Substitutions in a minibinder against a gammaproteobacterial ATP/GTP-binding protein

The binder covers a patch of largely hydrophobic β-strands, together with neighbouring loops that mix charged, aromatic and aliphatic side chains, on an ATP/GTP-binding protein from Gammaproteobacteria. All structures and effects on binding described here are computed predictions, and none comes from a laboratory measurement.

Target sequence: MQRRLTFTHHRASPGLVNVPRHWVRCNPQGTQIAFLMRDDNGIVQLWLISPQGGEPRQLTHNKTDIQSAFNWHPSGEWLGFVLDNRIACAHAQSGEVEYLTENHANPPSADAVVFSPDGQWLAWMEDGQLWITETDR

Starting design (93 residues): SDVEVTTRRDGDVINATITADDEDDEFARPEISAAIIATTLNFIQAEAGPNLRSEDFSARLRVLGDDDELEYEVTVTIRGREYVLNFTVRYRN

Predicted structure:
Amino acid sequence: MQRRLTFTHHRASPGLVNVPRHWVRCNPQGTQIAFLMRDDNGIVQLWLISPQGGEPRQLTHNKTDIQSAFNWHPSGEWLGFVLDNRIACAHAQSGEVEYLTENHANPPSADAVVFSPDGQWLAWMEDGQLWITETDR
Amino acid sequence: SDVEVTTRRDGDVINATITADDEDDEFARPEISAAIIATTLNFIQAEAGPNLRSEDFSARLRVLGDDDELEYEVTVTIRGREYVLNFTVRYRN
């Protein structure tokens, strides 16, 4: 367990320029913990692990780094984040990634992408403003 | 993860305090940003009610003061009515 959830990766060497800030976030059901970690190709992906322990499972298999912190949809079936300068979400079982916005001239903030309480909206900060889109989820 | 938000409403002005546990935790910023966004979304949803469309509201974020990232102003317009959410970030330590 400890070796696979290394706090050292997030604390001892936070200087990786394109690595989003680390978070360990439990889904609403309390059955899955998500976190960001580099895969074997050095790409920042979402990973899942059971709170009961075991091996972490790589969820996303993107060709580029996830560019932000992430958050769970209130259903527990999706996670939202920034990918390819777009707002994206990943299905929590399959790891399938869908884009919710088109590519913008300025990148969304790496800090947070947040779902509304009913899950119908997703918001983020970009270019000094607050932005929102429908999730259709 | 240990970010707390308290709000006090005075008409169309909402004053929110975001309290984080550890000033030295350089990884607290995403939680603070998430709290600002979540508080704003909760307010919009509660104030506007059901059937909200994207054209029914807008929001403007402004960082107040220098680059200390401790004060934010979010101006929300819902169907022509303007609200101001003032956020102050504080650390317990």

The binder's first helix runs from the target loop around His22 and Trp23, past Asp111 and across the strands bearing Ala123, Met125 and Leu130, to Pro117. The following binder loop and third strand cover target Trp121, Ile132 and Gln129. Each round modifies the best design so far, and substitutions are carried forward only where stated.

Round 1. S54P/L61V changes binder Ser54, a loop residue against target Trp121, and binder Leu61, a third-strand residue against target Met125 and Gln129. According to the structural model, the pair decreases binding. The proline keeps Trp121 and adds target Glu134, while the valine keeps Met125, loses Gln129 and forms a backbone hydrogen bond with target Gly128. Contacts also shift along the helix, and this round alone cannot apportion the loss.

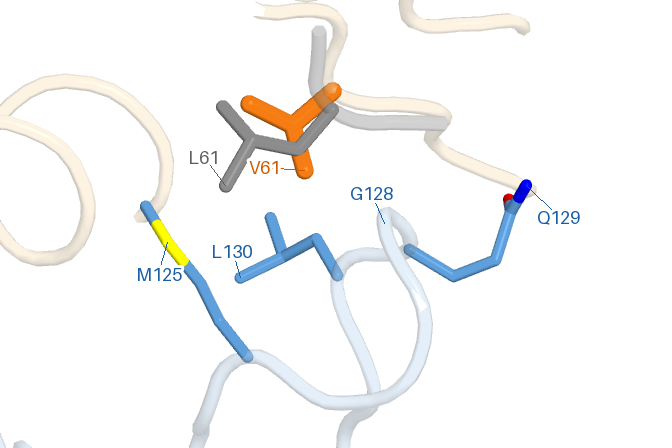
L61V beside target Met125, Gly128 and Gln129, with the old side chain in gray, the new one in orange and target residues in blue. In every panel, a dashed line is a polar contact in that particular model; the discussion ignores those that don't recur across predictions.

Round 2. L61V alone shortens the binder side chain that meets target Met125 and Gln129. If tested, it should come out behind the best design so far. Valine retains only Met125, suggesting that leucine's longer reach is useful here.

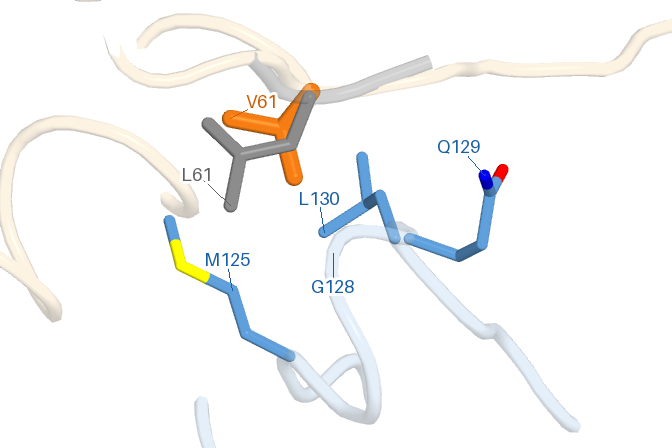
L61V with target Met125, Gly128, Gln129 and Leu130.

Round 3. L41Y/Q45Y changes binder helix residues Leu41, which rests on target Val114, Ser116 and Ala123, and Gln45, which meets target Pro117 and Asp118. The predicted consequence is greatly weakened binding. The binder can no longer be placed reliably, so its new contacts are unknown. One or both rings may be too bulky for the helix to seat.

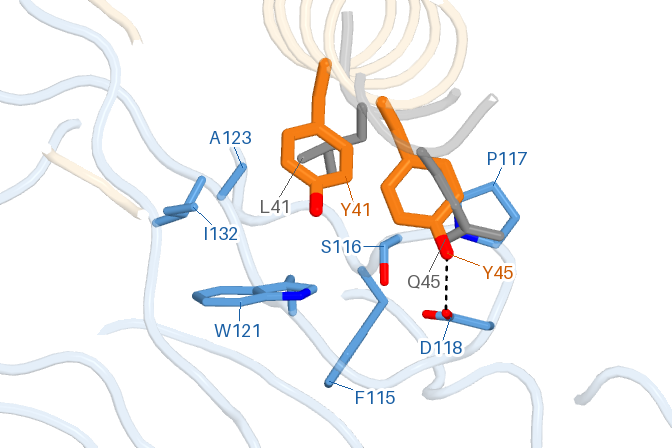
L41Y/Q45Y with target Ser116, Pro117, Asp118 and Ala123.

Round 4. L52V/R53F alters the binder loop, where Leu52 lies against target Trp121 and Arg53 only grazes it. Per the model, binding moves downward relative to the best design so far. The phenylalanine engages target Trp121 and Ile132, but the valine makes no lasting contact and binder Phe57 loses Trp121. Contacts with target Asp118 and Gln129 also lapse, so the new packing appears to come at the expense of the old.

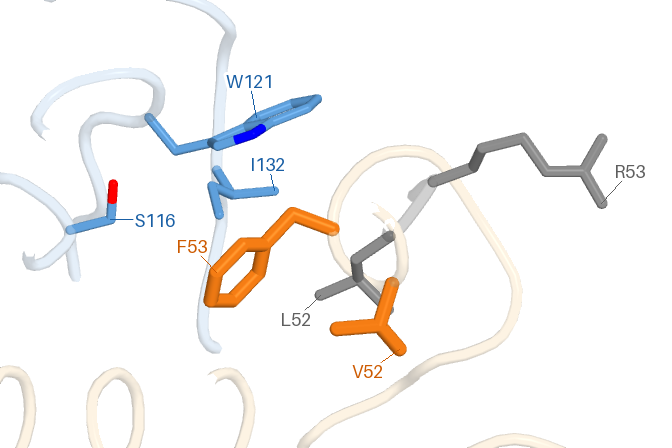
L52V/R53F with target Ser116, Trp121 and Ile132, the old binder superimposed on the new pose.

Round 5. S54P alone replaces the binder serine next to target Trp121. Carrying it, the binder is predicted to bind worse than the best design so far. Proline keeps Trp121 and adds target Glu134, so the contacts do not explain the loss. Its constrained backbone may suit this loop poorly.

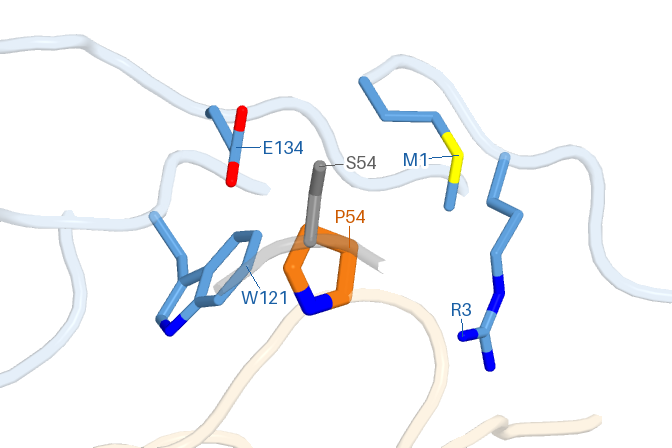
S54P with target Trp121 and Glu134.

Round 6. R29L/E31Q removes charges from the binder helix, where Arg29 brushes target Asp111 and Glu31 contacts target Trp23 and forms a salt bridge with target Arg25. The computed verdict is a loss. The leucine remains peripheral, and the glutamine meets target His22 instead of the former partners. The missing salt bridge is a plausible cause, although neither substitution is isolated.

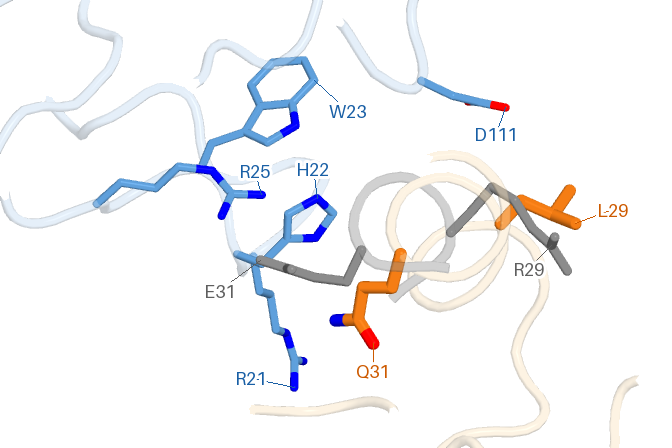
R29L/E31Q with target His22, Trp23, Arg25 and Asp111.

Round 7. E26W replaces a binder loop glutamate that has no stable contact with the target. According to the structural model, it decreases binding. Tryptophan reaches target Pro20, but this peripheral contact may not repay exchanging a well-solvated charge for a large ring.

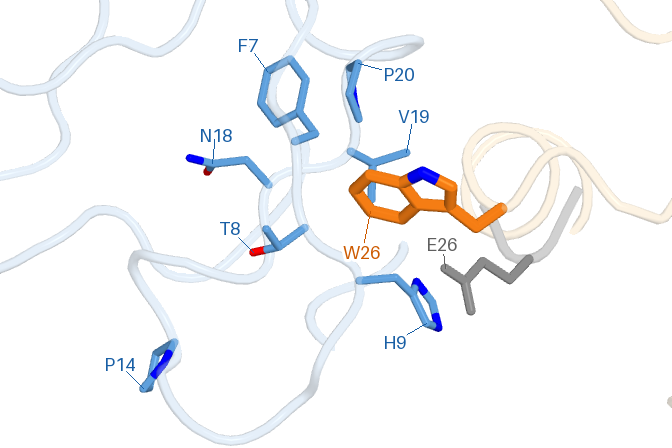
E26W with target Asn18, Val19 and Pro20.

Round 8. F27E/L61N puts polar residues at binder Phe27, which lies against target His22, and binder Leu61, against target Met125 and Gln129. This variant is expected to finish far behind the best design so far. The glutamate forms a salt bridge with target Arg21, whereas the asparagine hardly reaches target Met125 and Gly128. Lost hydrophobic packing at position 61 would agree with round 2, though F27E may contribute.

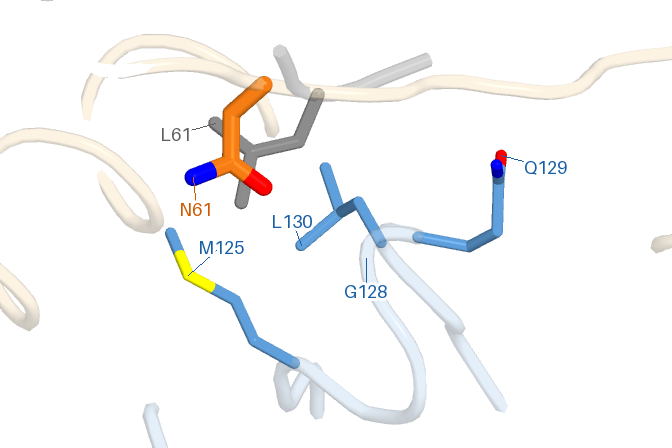
L61N with target Met125, Gly128, Gln129 and Leu130.

Round 9. I36V trims a binder helix residue that contacts target Met125. The predicted consequence is strengthened binding, and I36V is carried forward. Valine keeps Met125, which now also meets Tyr72 of the binder's fourth strand, while binder Thr40 loses target Leu130. The smaller side chain may let helix and sheet close more snugly around the methionine.

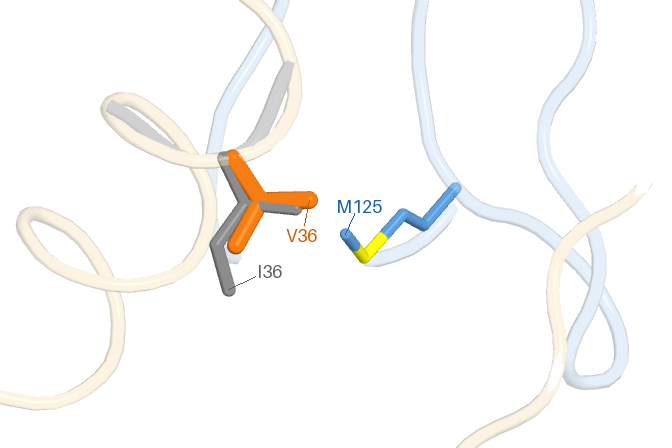
I36V with target Met125.

Round 10. F27N/A34N changes binder helix residues Phe27, now against target Arg21 and His22, and Ala34, in marginal contact with target Ala112 and Val114. Per the model, binding moves upward, and both substitutions are kept. Binder Asn27 only skims Arg21 and His22, while binder Asn34 settles against Ala112. A closer fit at position 34 or removal of a partly exposed ring at position 27 could be responsible.

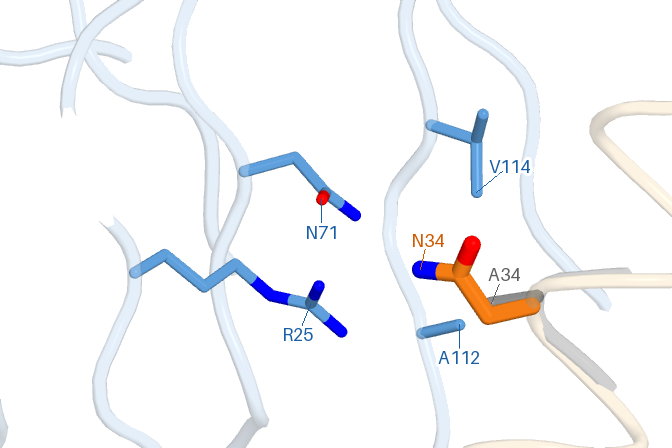
A34N with target Arg25, Asn71, Ala112 and Val114.

Round 11. E26F changes the binder loop glutamate, still without a steady target partner. Carrying it, the binder is predicted to bind much worse than the best design so far. Phenylalanine merely grazes target Val19, binder Glu31 gains target Trp23, and binder Asn34 loses target Ala112. As in round 7, an aromatic ring seems to find too little surface to bury against.

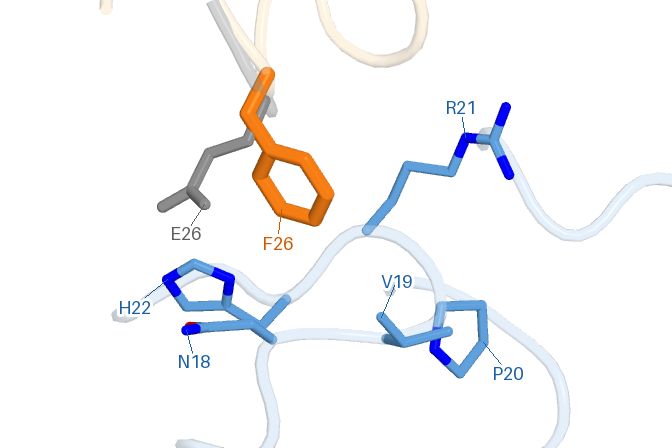
E26F with target Val19, Pro20 and Arg21.

Round 12. P30A/L52I changes binder Pro30, in the helix against target Asp111, and binder Leu52, against target Trp121. The modelled result is a loss. The alanine contacts target Arg21, Trp23 and Asp111, and binder Glu31 regains its salt bridge with target Arg25, but the isoleucine scarcely reaches Trp121. As in round 4, β-branching at position 52 may be unfavorable, although removing the proline could also matter.

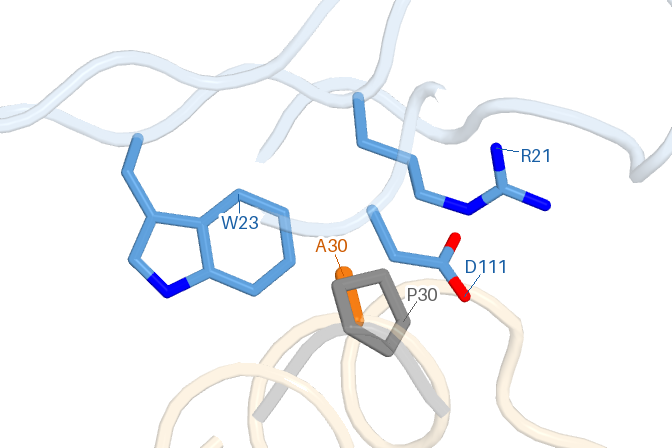
P30A with target Arg21, Trp23 and Asp111.

Round 13. N34L replaces the binder asparagine resting on target Ala112. According to the structural model, it sharply decreases binding. Leucine makes only glancing contact with target Arg25, Asn71, Ala112 and Val114. This partly polar site probably accommodates a compact amide better than a bulkier hydrocarbon.

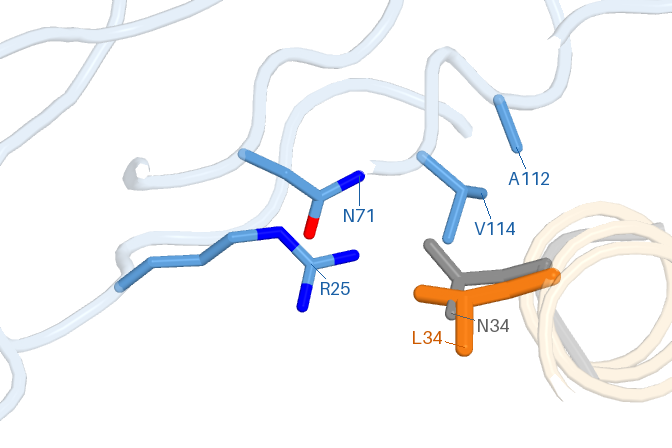
N34L with target Arg25, Asn71, Ala112 and Val114.

Round 14. S54H enlarges the binder loop residue beside target Trp121. If tested, it should come out about level with the best design so far, and it is not carried forward. Histidine keeps Trp121, and binder Asn27 picks up target Pro20. This tolerance suggests that proline's cost in round 5 arises from backbone geometry rather than size.

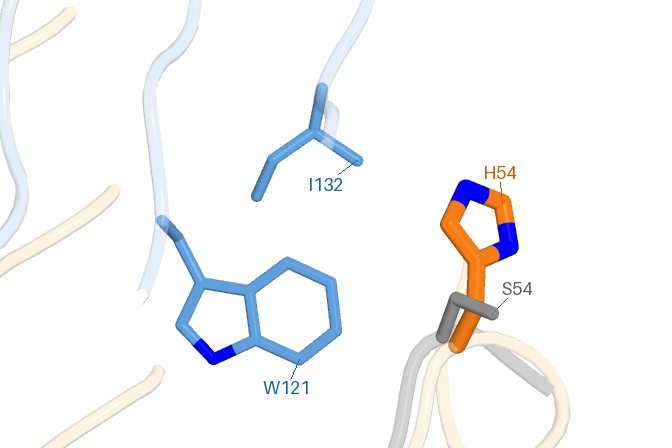
S54H with target Trp121 and Ile132.

Round 15. L41Y alone replaces the binder leucine seated on target Val114, Ser116 and Ala123. The predicted consequence is severely weakened binding. Again no dependable bound arrangement emerges. This substitution is sufficient to reproduce the outcome of round 3, probably because the site has no room for tyrosine.

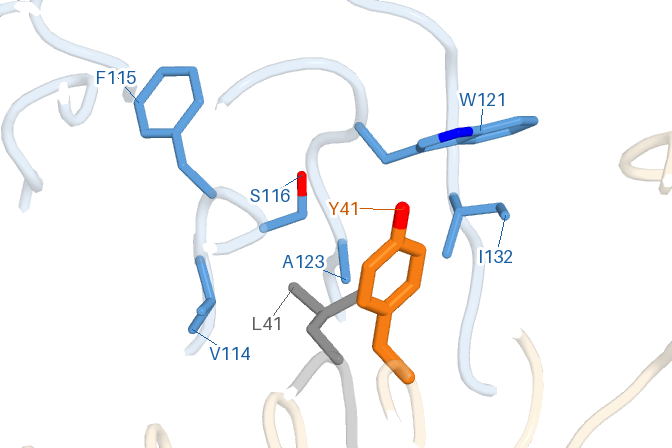
L41Y with target Val114, Ser116 and Ala123.

Round 16. P30Y replaces the binder proline that meets target Asp111. Per the model, binding moves steeply downward. Tyrosine spreads over target His22, Trp23, Arg25, Ala69, Asp111 and Ala112 and hydrogen-bonds to Arg25. These added contacts do not account for the loss, but the ring may crowd the target loops.

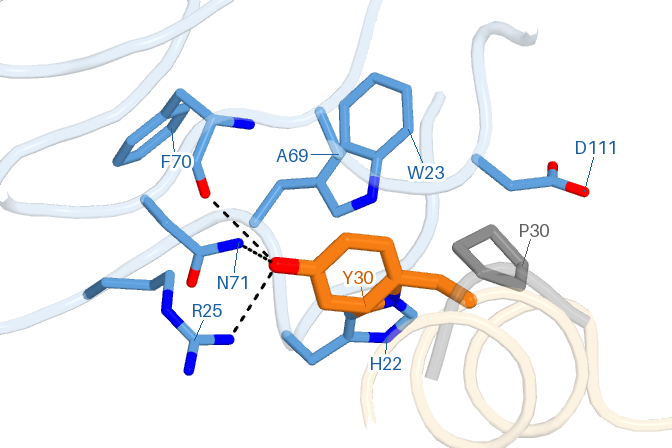
P30Y with target His22, Trp23, Arg25, Ala69 and Asp111.

Round 17. S33M replaces a binder helix serine that hydrogen-bonds to target Asp111 and touches target Met125. With it, the binder is expected to bind far worse than the best design so far. Methionine contacts target Asp111 and Ala112 without that hydrogen bond. Binder Asn34 and Val36 lose their packing, and binder Leu61 loses a backbone hydrogen bond to target Gln129, suggesting that the long side chain also unseats the helix.

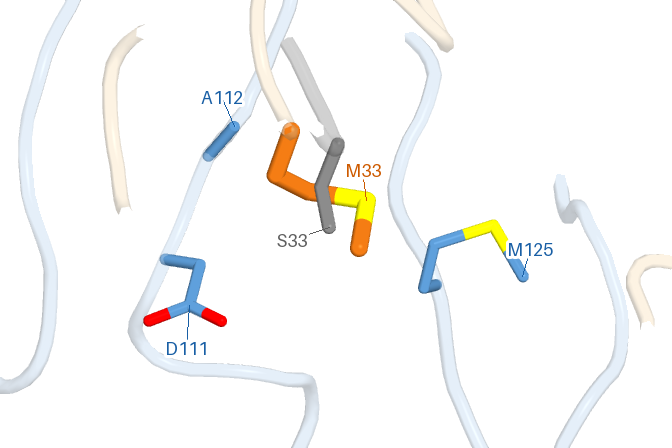
S33M with target Asp111, Ala112 and Met125.

Round 18. P30H puts an imidazole in place of the binder proline against target Asp111. The computed verdict is a loss. Histidine contacts target His22, Trp23 and Asp111 and hydrogen-bonds to the Asp111 backbone, while binder Asn27 gains target Pro20. Since alanine and tyrosine also add contacts here without evident benefit, proline's value may lie in shaping the start of the helix.

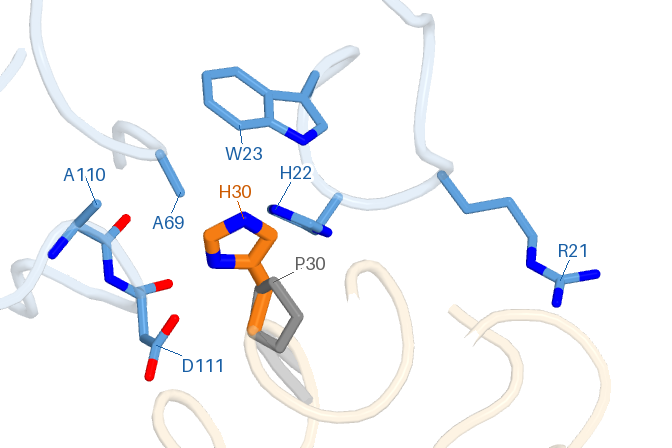
P30H with target His22, Trp23 and Asp111.

Round 19. I37L moves the branch point of a mid-helix binder residue lying on target Val114, Ala123, Trp124, Met125 and Leu130. According to the structural model, it increases binding, and it is kept. Leucine retains these partners and adds target Ala112. Binder Leu41 gains target Phe115 and Ile132, and binder Val74 reaches target Leu130. Leucine's shape and greater helix propensity may let the helix sit more closely.

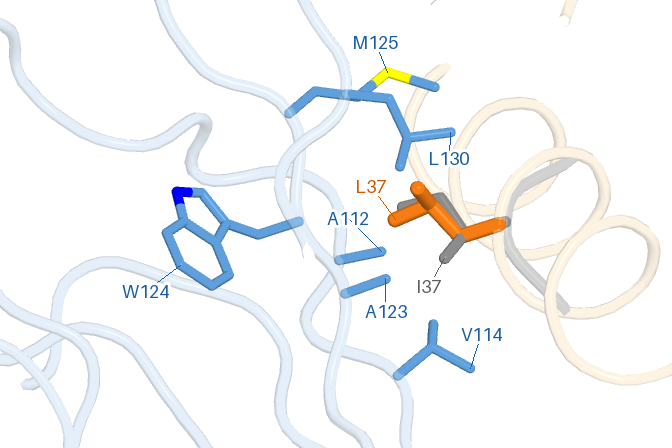
I37L with target Ala112, Val114, Ala123, Trp124, Met125 and Leu130.

The best design overall carries F27N/A34N/I36V/I37L. It is predicted to bind far better than the starting design, and its interface is modelled with confidence.

Final design: SDVEVTTRRDGDVINATITADDEDDENARPEISNAVLATTLNFIQAEAGPNLRSEDFSARLRVLGDDDELEYEVTVTIRGREYVLNFTVRYRN

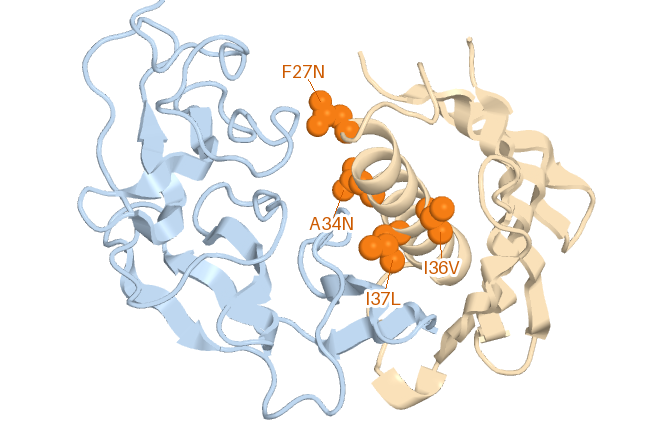
The final complex, with the target in pale blue, the binder in pale orange and the side chains of F27N/A34N/I36V/I37L as orange spheres.

Against this target, the predictions favor a helix with closely fitted aliphatic side chains: leucines at binder positions 37 and 41 over target Val114 and Ala123, and valine at 36 beside target Met125. Binder Leu61 extends this cover over Met125, while binder Leu52 and Phe57 lie against target Trp121. Toward the polar target loops, they favor compact binder residues, namely Pro30, Ser33 hydrogen-bonded to target Asp111, and Asn34 against target Ala112, probably with a glutamate at 31 for target Arg25. They disfavor aromatic rings at binder positions 26, 30 and 41, larger hydrophobic side chains at 33 and 34, proline at 54 and a shorter side chain at 61, even where such changes add contacts.